# Reshaping a nanobody against a MaoC family dehydratase

The surface this nanobody covers is mostly β-strand, with a loop at one edge and a little helix nearby. Acidic and basic side chains lie across it, interspersed with small hydrophobic patches. It belongs to a MaoC family dehydratase N-terminal domain-containing protein from Gammaproteobacteria.

Target sequence: MNEYLDYFEDIDIGKRYVATQPFRVSRDDIVAYALMWDWRPHHVDEQAASESLFQGLVACGSHVFAIWTRLSLQAQSESRAQAVMAGLGCEMRIRLPVRPGDEISYSGEVVAKRESKSRGDAGIIETHHELHNQNGDLVFQVDAVTLVRTRPSR

Starting nanobody: QVQLQESGGGLVQAGDSLRLSCAASGRTDSIYGMGWFRQAPGKEREFVAASYTYESYGDSVKGRFTISRNNAKNTVYLQMNSLKPEDTAVYYCVAVDDDGPAFVSRAESYDYWGQGTQVTVSS

The predicted pose of the binder on its target:
Amino acid sequence: MNEYLDYFEDIDIGKRYVATQPFRVSRDDIVAYALMWDWRPHHVDEQAASESLFQGLVACGSHVFAIWTRLSLQAQSESRAQAVMAGLGCEMRIRLPVRPGDEISYSGEVVAKRESKSRGDAGIIETHHELHNQNGDLVFQVDAVTLVRTRPSR
Amino acid sequence: QVQLQESGGGLVQAGDSLRLSCAASGRTDSIYGMGWFRQAPGKEREFVAASYTYESYGDSVKGRFTISRNNAKNTVYLQMNSLKPEDTAVYYCVAVDDDGPAFVSRAESYDYWGQGTQVTVSS
């Protein structure tokens, strides 16, 4: 665990986060997640998936969102993590299917920051996040707004 | 309860500069952020720039446009350099008095809108 934090004042617009290792999405993980959360046939059954629009098994959208969450946390643990107080909202867009055996990479970039009007101990950071597959294709993106703590008094 | 008045629009040639102004009146002491959106004919509203403690720009104007504020006059400015025909649009001044969870680049973040000023860039 990274014991050092980046407080609001430490985070500049244009700061990037990159996970150094991709996450390999296994067939078993796709099916296990889908059986619990989104058991549409093309997420759980090879034959049904082969006959679907996707022509093969694909991870469901919430699973890809969870992969984003995991990779974004990994990228922060490999650097100085933001002193996040809360997630305020996000918007996701699915760009391409995620399939068994895909290796998913992550990058994020801070695109805006502002002081909080309602909290003297926080600022607001907007970050653009992207997931790419092993071919460099953009498969998923998130725009997120987070509440980040200001540096504590000395 | 905030009113916004844009000025400075007009017809210019490609490559020219133009400066827009927006004066706020009413409950101006509550204003948190100010900015600019634009809308070309037949297109969706597009984020141009916002000024909070920090400045943000839309990708299409980055490096060419500069937003600034004079808080004493409750006025925001947009300096537009190296204008292109694609910059032709109605430019709207916007403001918000709350720091809710919405993004600075989203029209939904802004409660107050001016009537707009036309900018036309001929080739």
């Amino acid at each position: 665990m990274n014991e050092y934090l980046d407080y609001f004042e430490d985070i500049d617009i244009g700061k990037r986060y990159v996970a150094t290792q991709p996450f390999r999405v296994s067939r078993d993980d796709i099916v296990a997640y889908a059986l619990m959360w989104d058991w549409r046939p093309h997420h759980v059954d090879e034959q049904a998936a082969s006959e679907s629009l996707f022509q093969g098994l694909v991870a469901c959208g919430s699973h890809v969102f969870a992969i984003w969450t995991r990779l974004s946390l990994q990228a922060q643990s490999e650097s100085r993590a933001q002193a996040v107080m809360a997630g305020l909202g996000c918007e996701m867009r699915i760009r391409l299917p995620v399939r068994p055996g895909d290796e998913i990479s992550y990058s994020g970039e801070v695109v805006a920051k502002r002081e909080s009007k309602s909290r003297g101990d926080a600022g607001i950071i907007e970050t653009h996040h992207e997931l790419h597959n092993q071919n460099g294709d953009l498969v998923f993106q998130v725009d997120a707004v987070t509440l980040v703590r200001t540096r504590p008094s000395r | 309860q905030v009113q916004l008045q844009e000025s400075g629009g007009g017809l210019v040639q490609a490559g020219d500069s133009l400066r827009l102004s927006c004066a706020a009146s009413g409950r101006t002491d509550s204003i948190y952020g100010m900015g600019w959106f634009r809308q070309a004919p037949g297109k969706e509203r597009e984020f141009v720039a916002a000024s909070y403690t920090y400045e943000s720009y839309g990708d299409s104007v980055k490096g060419r446009f500069t937003i600034s504020r004079n808080n004493a006059k409750n006025t925001v400015y947009l300096q537009m350099n190296s204008l292109k025909p694609e910059d032709t649009a109605v430019y709207y001044c916007v403001a918000v008095d709350d720091d809710g969870p919405a993004f600075v680049s989203r029209a939904e973040s802004y409660d107050y809108w001016g009537q707009g000023t036309q900018v036309t860039v001929s080739s």

Every structure here is computed, and every gain, loss or tie is likewise an estimate rather than a measurement. Residues are numbered sequentially along each chain, with no antibody numbering scheme.

At the start, the binder's CDR1 and CDR2 mainly meet the target from Lys113 to Lys117, while CDR3 runs from the target's Ser116–Ser118 loop across to Glu91, Glu126 and Asp143. All mutations are in the binder, and each design is made from and compared with the baseline, meaning the best design so far.

## Tyr32Thr

By the model's reckoning, the Tyr32Thr variant is a weaker binder than the baseline. In CDR1, Tyr32 lies against the target's Arg114, Glu115 and Lys117 and hydrogen-bonds to the Glu115 backbone. Threonine keeps a hydroxyl but has neither the reach nor the flat ring, which probably explains the loss, although the variant cannot be placed reliably enough to check.

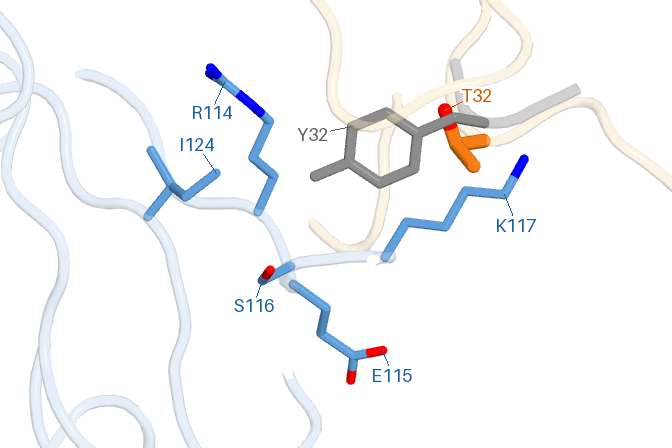
Tyr32Thr beside target Arg114, Glu115 and Lys117, with the old side chain gray, the new one orange and target residues blue. The close-ups each come from a single predicted structure, whose polar contacts are dashed; a bond that most other predictions lack is treated as absent in the text.

## Tyr32Val/Glu55Asp

If the binder undergoes Tyr32Val/Glu55Asp, its complex is predicted to form less readily. Again the binding geometry is uncertain. Valine offers neither ring nor hydroxyl, whereas Glu55 in CDR2 only grazes the target's Ile13 to begin with. I suspect the missing tyrosine, but this design does not separate the mutations.

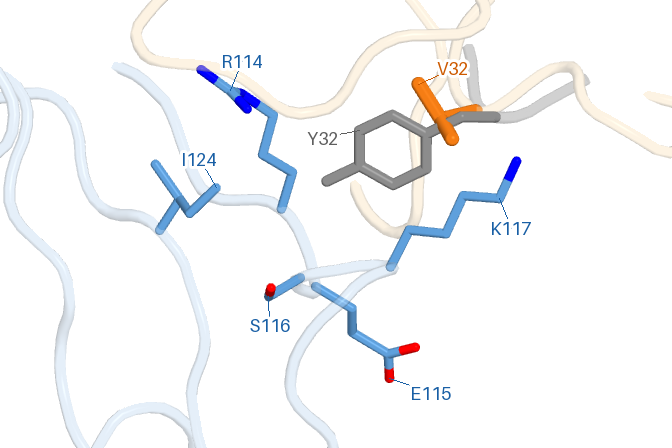
Tyr32Val near target Arg114, Glu115 and Lys117.

## Phe103Leu

The Phe103Leu variant seems, in the model, to bind more strongly than the baseline. This CDR3 phenylalanine rests on the target's Glu91, Glu126, Asp143, Ala144 and Val145. Leucine keeps all but Ala144, and elsewhere the binder's Asp99 loses a hydrogen bond to Ser118 and its contact with Ile124. Those losses hardly explain a gain; perhaps a smaller aliphatic group sits more comfortably by Val145, amid the carboxylates. Leu103 is carried forward.

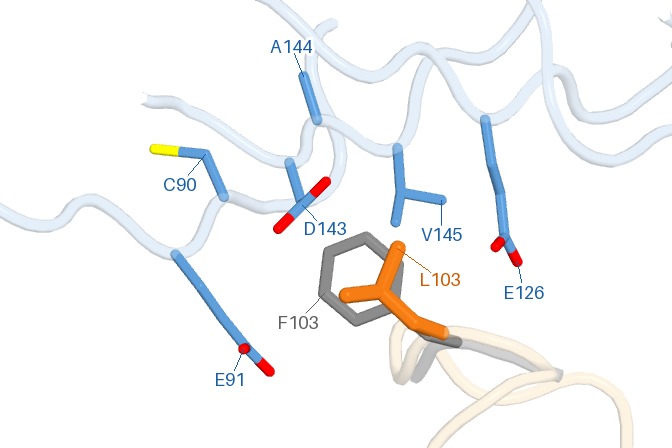
Phe103Leu among target Glu91, Glu126, Asp143, Ala144 and Val145.

## Thr53Ser

For the Thr53Ser variant, predicted affinity stays about level with the baseline. Thr53 in CDR2 leans on the target's Glu115. Serine preserves that contact and adds a hydrogen bond to the Glu115 backbone, with no evident net benefit. The baseline keeps threonine.

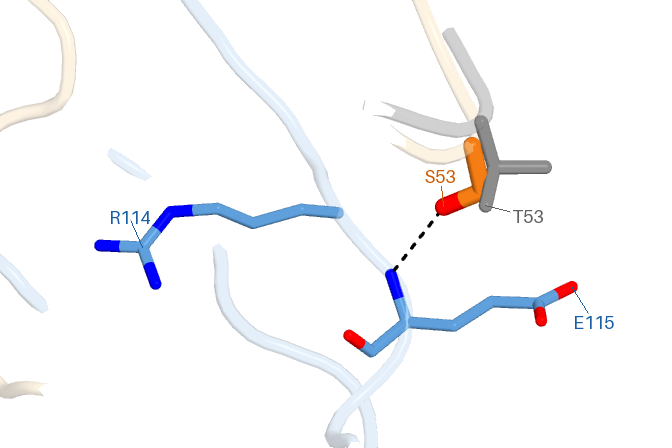
Thr53Ser beside target Arg114 and Glu115.

## Val104Ser

Computed affinity increases over the baseline following Val104Ser. Val104 in CDR3 touches the target's Arg114 and Glu126, and its backbone hydrogen-bonds to Glu126. Serine gives up the packing, keeps the backbone bond and adds a side-chain bond to Glu126. A hydroxyl plausibly suits this charged spot better than methyl groups do. The binder's Asp99 also gains contact with Ser116 and recovers its bond to Ser118. Ser104 joins the baseline.

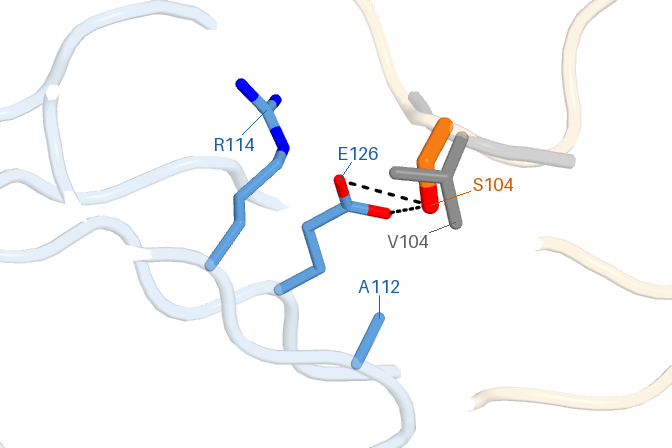
Val104Ser with target Ala112, Arg114 and Glu126.

## Thr53Ser/Pro101Asn

The model reckons the Thr53Ser/Pro101Asn variant a stronger binder than the baseline. Ser53 again bonds to the target's Glu115 backbone, and Asn101 in CDR3 rests against Leu88, as proline did. Since Thr53Ser was neutral earlier, relief of proline's backbone constraint is a tempting explanation, but the baseline has since changed and Pro101Asn is not tested alone. Both mutations are retained.

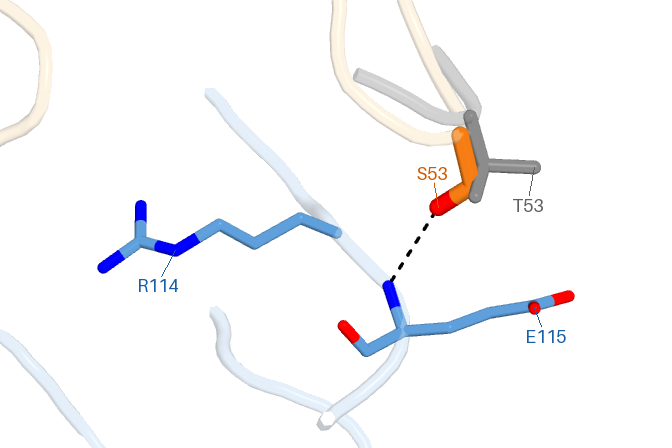
Thr53Ser next to target Arg114 and Glu115.

## Ser104Pro

With Ser104Pro, the complex is expected to form far less readily than the baseline's. Ser104 holds the target's Glu126 through both backbone and side chain. Proline has no amide hydrogen or hydroxyl to donate, and it restricts the loop. That is a likely cause, though no dependable model of the complex emerges.

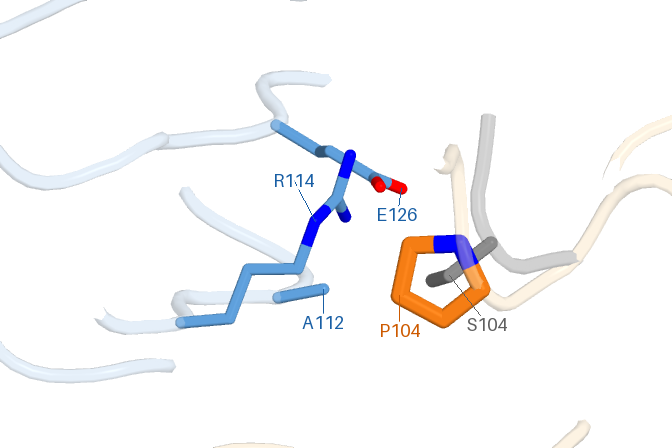
Ser104Pro, laid onto the earlier design's pose, near target Ala112, Arg114 and Glu126.

## Ser53Thr/Leu103Phe/Ser104Ile

It seems from the calculation that Ser53Thr/Leu103Phe/Ser104Ile binds much less strongly than the baseline. Thr53 loses the bond to the target's Glu115 backbone. Phe103 spreads onto Cys90 and Ala144, while Ile104 trades the side-chain bond to Glu126 for packing against Ala112, Arg114 and Glu126. Elsewhere, the binder's Ser56 leaves Ala112 and its Arg106 stops packing against Glu91. The blame cannot be divided, but added hydrophobic bulk appears a poor exchange for hydrogen bonds here.

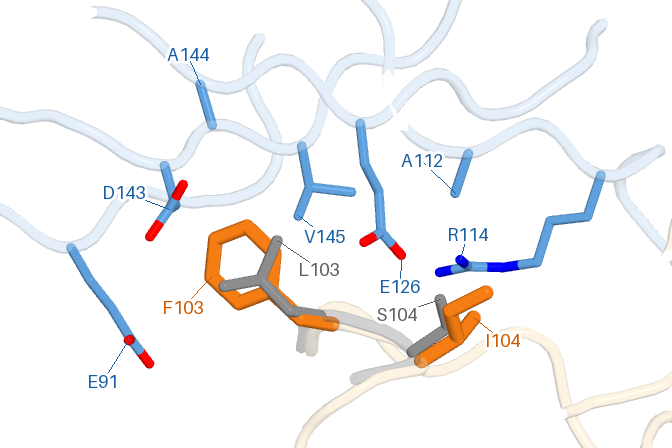
Leu103Phe and Ser104Ile with target Glu91, Arg114, Glu126, Asp143 and Val145.

## Leu103His

For the Leu103His variant, modelled affinity falls far below the baseline. Histidine might look a good partner for the target's Glu91, Glu126 and Asp143, but the variant finds no trustworthy placement. Its rigid, polar ring may be a poor substitute for leucine against Val145.

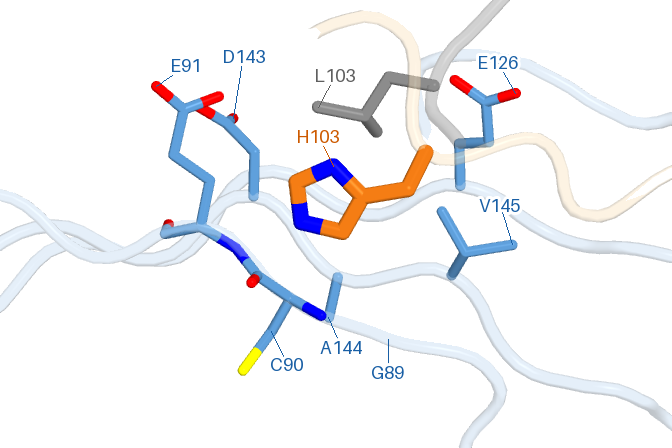
Leu103His near target Glu91, Glu126, Asp143 and Val145.

## Glu55Gln/Asp99Ala/Gly100Glu

Following Glu55Gln/Asp99Ala/Gly100Glu, predicted affinity increases relative to the baseline. In effect, the CDR3 carboxylate moves one position along. Asp99 hydrogen-bonded to the target's Ser116 and Ser118 and to the backbone of Lys117 and Ser118, and lay against Ser116, Lys117 and Ile124. Glu100 inherits all of this, where glycine merely brushed Arg114. Both Ala99 and Glu100 also bond to Arg114 through their backbones.

Gln55 remains marginal at the target's Ile13, and the binder's Arg106 loses some packing with Glu91. The longer acid may reach the loop while letting the backbone settle against Arg114, but no mutation is isolated, and all three go forward together.

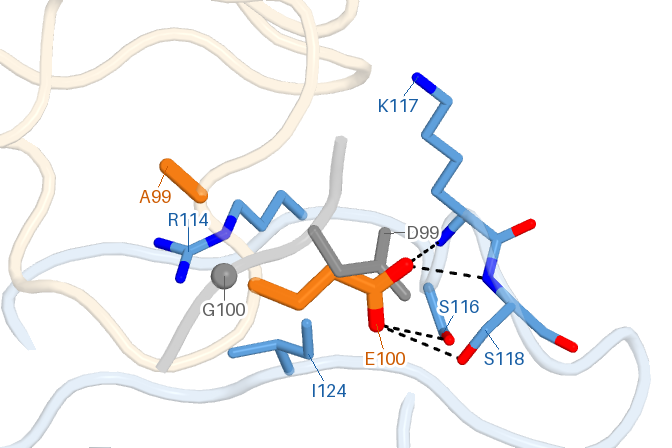
Gly100Glu and Asp99Ala with target Arg114, Ser116, Lys117, Ser118 and Ile124.

## Asp111Asn

By the model's account, the Asp111Asn variant is a far weaker binder than the baseline. Asp111 in CDR3 has no persistent contact with the target, yet the variant cannot be positioned with confidence. The contacts do not explain this; the charge might help support the loop's own shape.

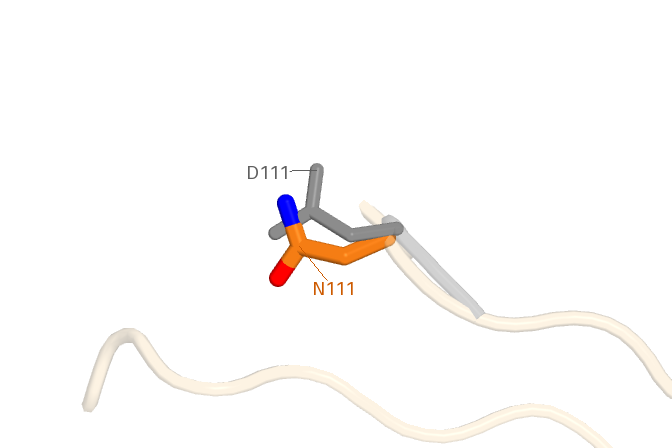
Asp111Asn, laid onto the earlier design's pose, with no target residue close enough to draw.

## Leu103Phe

If the binder undergoes Leu103Phe, the complex should form less readily than the baseline's, as modelled. The ring keeps the target's Glu91, Asp143 and Val145, picks up Ala144 and loses Glu126. This agrees with the earlier preference for leucine, now in a substantially altered CDR3.

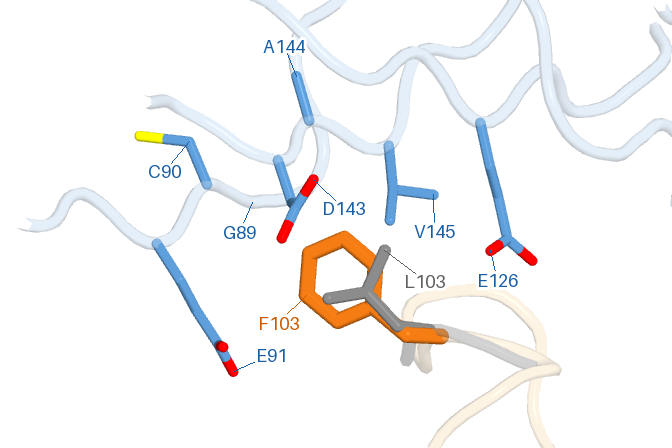
Leu103Phe with target Glu91, Glu126, Asp143, Ala144 and Val145.

## Asp97Arg

The Asp97Arg variant appears in the prediction to bind about as strongly as the baseline. This CDR3 position bonds to the target's Lys117 through its backbone, and still does after the charge reversal, which probably explains the tolerance. The binder's Asp98 gains a salt bridge to Lys117 and its Arg106 regains packing with Glu91, without a net advantage. Asp97 stays.

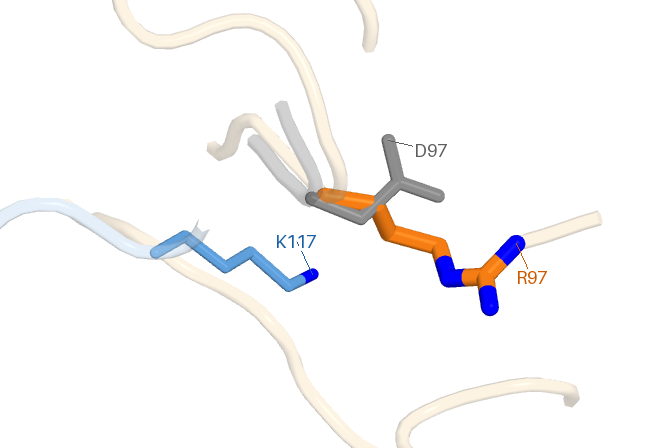
Asp97Arg beside target Lys117.

## Leu103Arg

For the Leu103Arg variant, expected affinity falls relative to the baseline. Arginine does form salt bridges with the target's Glu91 and Asp143, but it abandons leucine's packing against Glu91, Glu126 and Val145. Meanwhile the binder's Arg106 loses its own bridge to Asp143. The new charge seems to compete for acids that are already paired.

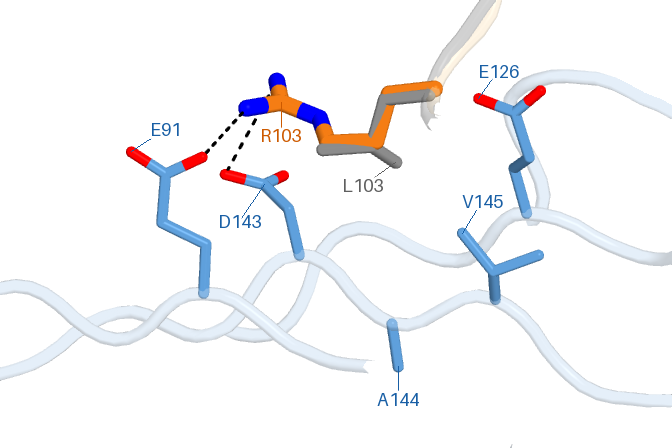
Leu103Arg among target Glu91, Glu126, Asp143 and Val145.

## Tyr32Glu/Ser53Glu/Arg106Asn

Computed affinity decreases sharply from the baseline following Tyr32Glu/Ser53Glu/Arg106Asn. Tyr32, which by now also hydrogen-bonds to the target's Arg114, loses its ring. Glu53 would put an acid beside the target's Glu115, and Asn106 cannot reproduce arginine's salt bridges to Glu91 and Asp143. Any of these could matter, and the predicted arrangement is too uncertain to choose among them.

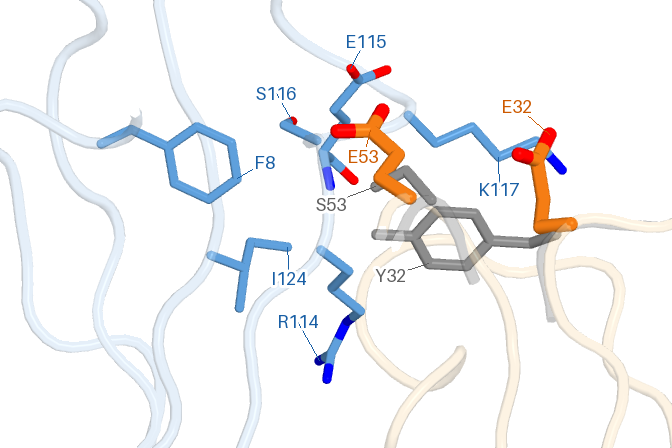
Tyr32Glu and Ser53Glu, laid onto the earlier design's pose, near target Arg114, Glu115 and Lys117.

## Ala99Asp/Glu100Gly/Leu103Phe

The model rates the Ala99Asp/Glu100Gly/Leu103Phe variant a weaker binder than the baseline. Asp99 takes back the hydrogen bonds to the target's Ser116–Ser118 loop, but Gly100 makes no lasting contact, and neither position bonds to Arg114 or touches Ile124. Phe103 again exchanges Glu126 for Ala144. Because Leu103Phe is unfavorable alone, the cost of moving the acid back remains unresolved.

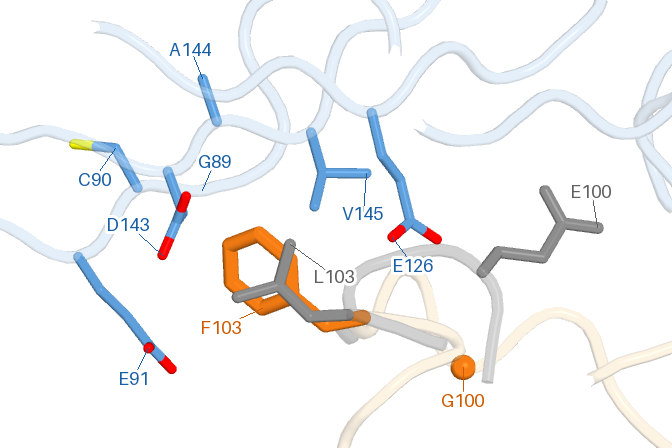
Leu103Phe and Glu100Gly, with target Glu91, Glu126, Asp143 and Val145 drawn.

## Ser30Leu/Tyr32Asp/Tyr54Phe

With Ser30Leu/Tyr32Asp/Tyr54Phe, the complex is predicted to form much less readily than the baseline's, and its geometry is unreliable. Ser30 in CDR1 bonds to the target's Lys117 through its backbone, and Tyr54 in CDR2 lies against Phe8 and Lys113. In principle, leucine and phenylalanine could preserve those contacts. Aspartate cannot replace the Tyr32 ring, so it is my main suspect, though not an isolated one.

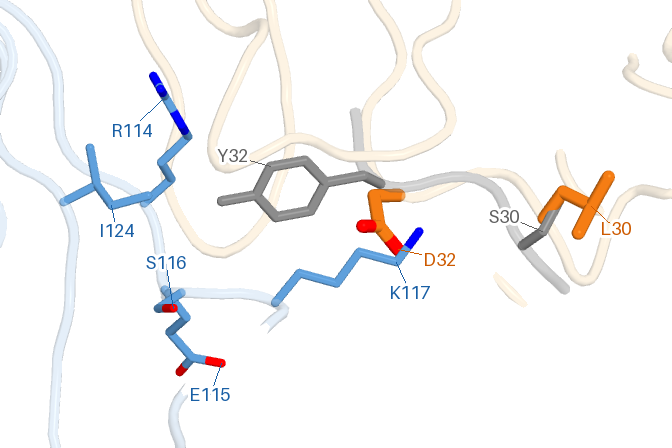
Tyr32Asp and Ser30Leu, laid onto the earlier design's pose, near target Arg114, Glu115 and Lys117.

## Asn101Pro/Ala102Pro

In the model, the Asn101Pro/Ala102Pro variant seems to bind far less strongly than the baseline. Asn101 touches the target's Leu88, and the Ala102 backbone bonds to Arg114; the variant yields no credible placement to compare. Earlier designs accommodate Pro101, so Pro102 or the stiffness of consecutive prolines may be what disturbs CDR3.

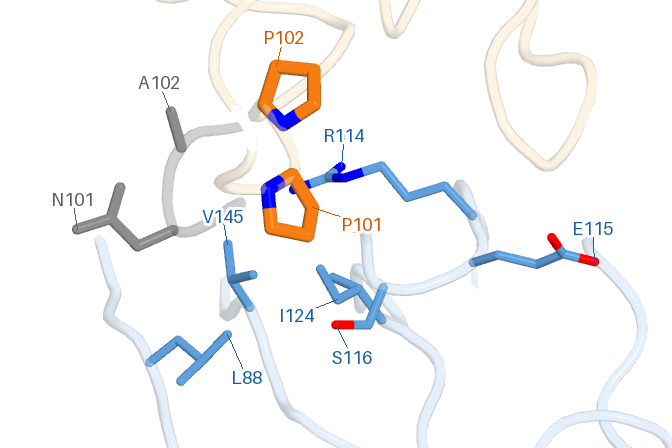
Asn101Pro and Ala102Pro, laid onto the earlier design's pose, with target Leu88, Arg114 and Val145.

## The final design: Thr53Ser/Glu55Gln/Asp99Ala/Gly100Glu/Pro101Asn/Phe103Leu/Val104Ser

The best design overall is the baseline established by Glu55Gln/Asp99Ala/Gly100Glu. It is predicted to bind far better than the starting nanobody, and its interface is modelled with confidence.

Final nanobody: QVQLQESGGGLVQAGDSLRLSCAASGRTDSIYGMGWFRQAPGKEREFVAASYSYQSYGDSVKGRFTISRNNAKNTVYLQMNSLKPEDTAVYYCVAVDDAENALSSRAESYDYWGQGTQVTVSS

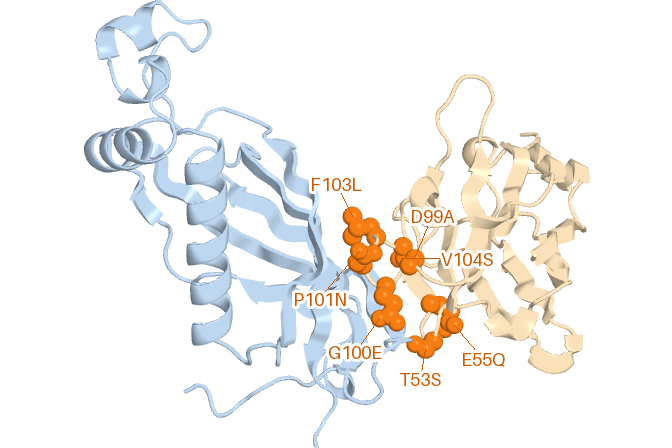
The whole final complex, with the target pale blue, the binder pale orange and side chains that differ from the start as orange spheres.

## What this target wants

Along the target's Arg114–Lys117 stretch, the predictions favor tyrosine at binder position 32. Every design replacing it fares worse, although other aromatics are untested. The best design supports it with Tyr52 against Arg114, Ser53 at Glu115 and Tyr54 against Phe8 and Lys113. It also presents an acid to the Ser116–Ser118 loop, as Glu100 beside a small Ala99, with the backbones of 99, 100 and 102 engaging Arg114.

At the target's acidic patch, the predictions favor a medium-sized aliphatic side chain, Leu103, against Val145, and a small hydrogen-bond donor, Ser104, for Glu126. Arg106 supplies the countercharge to Glu91 and Asp143, though it is never changed alone.

The same predictions argue against phenylalanine, histidine or arginine at binder position 103, against proline at 104 or at 101 and 102 together, and against swapping Asp111 for asparagine, despite its lack of steady target contact. Position 97, which binds through its backbone, appears more forgiving.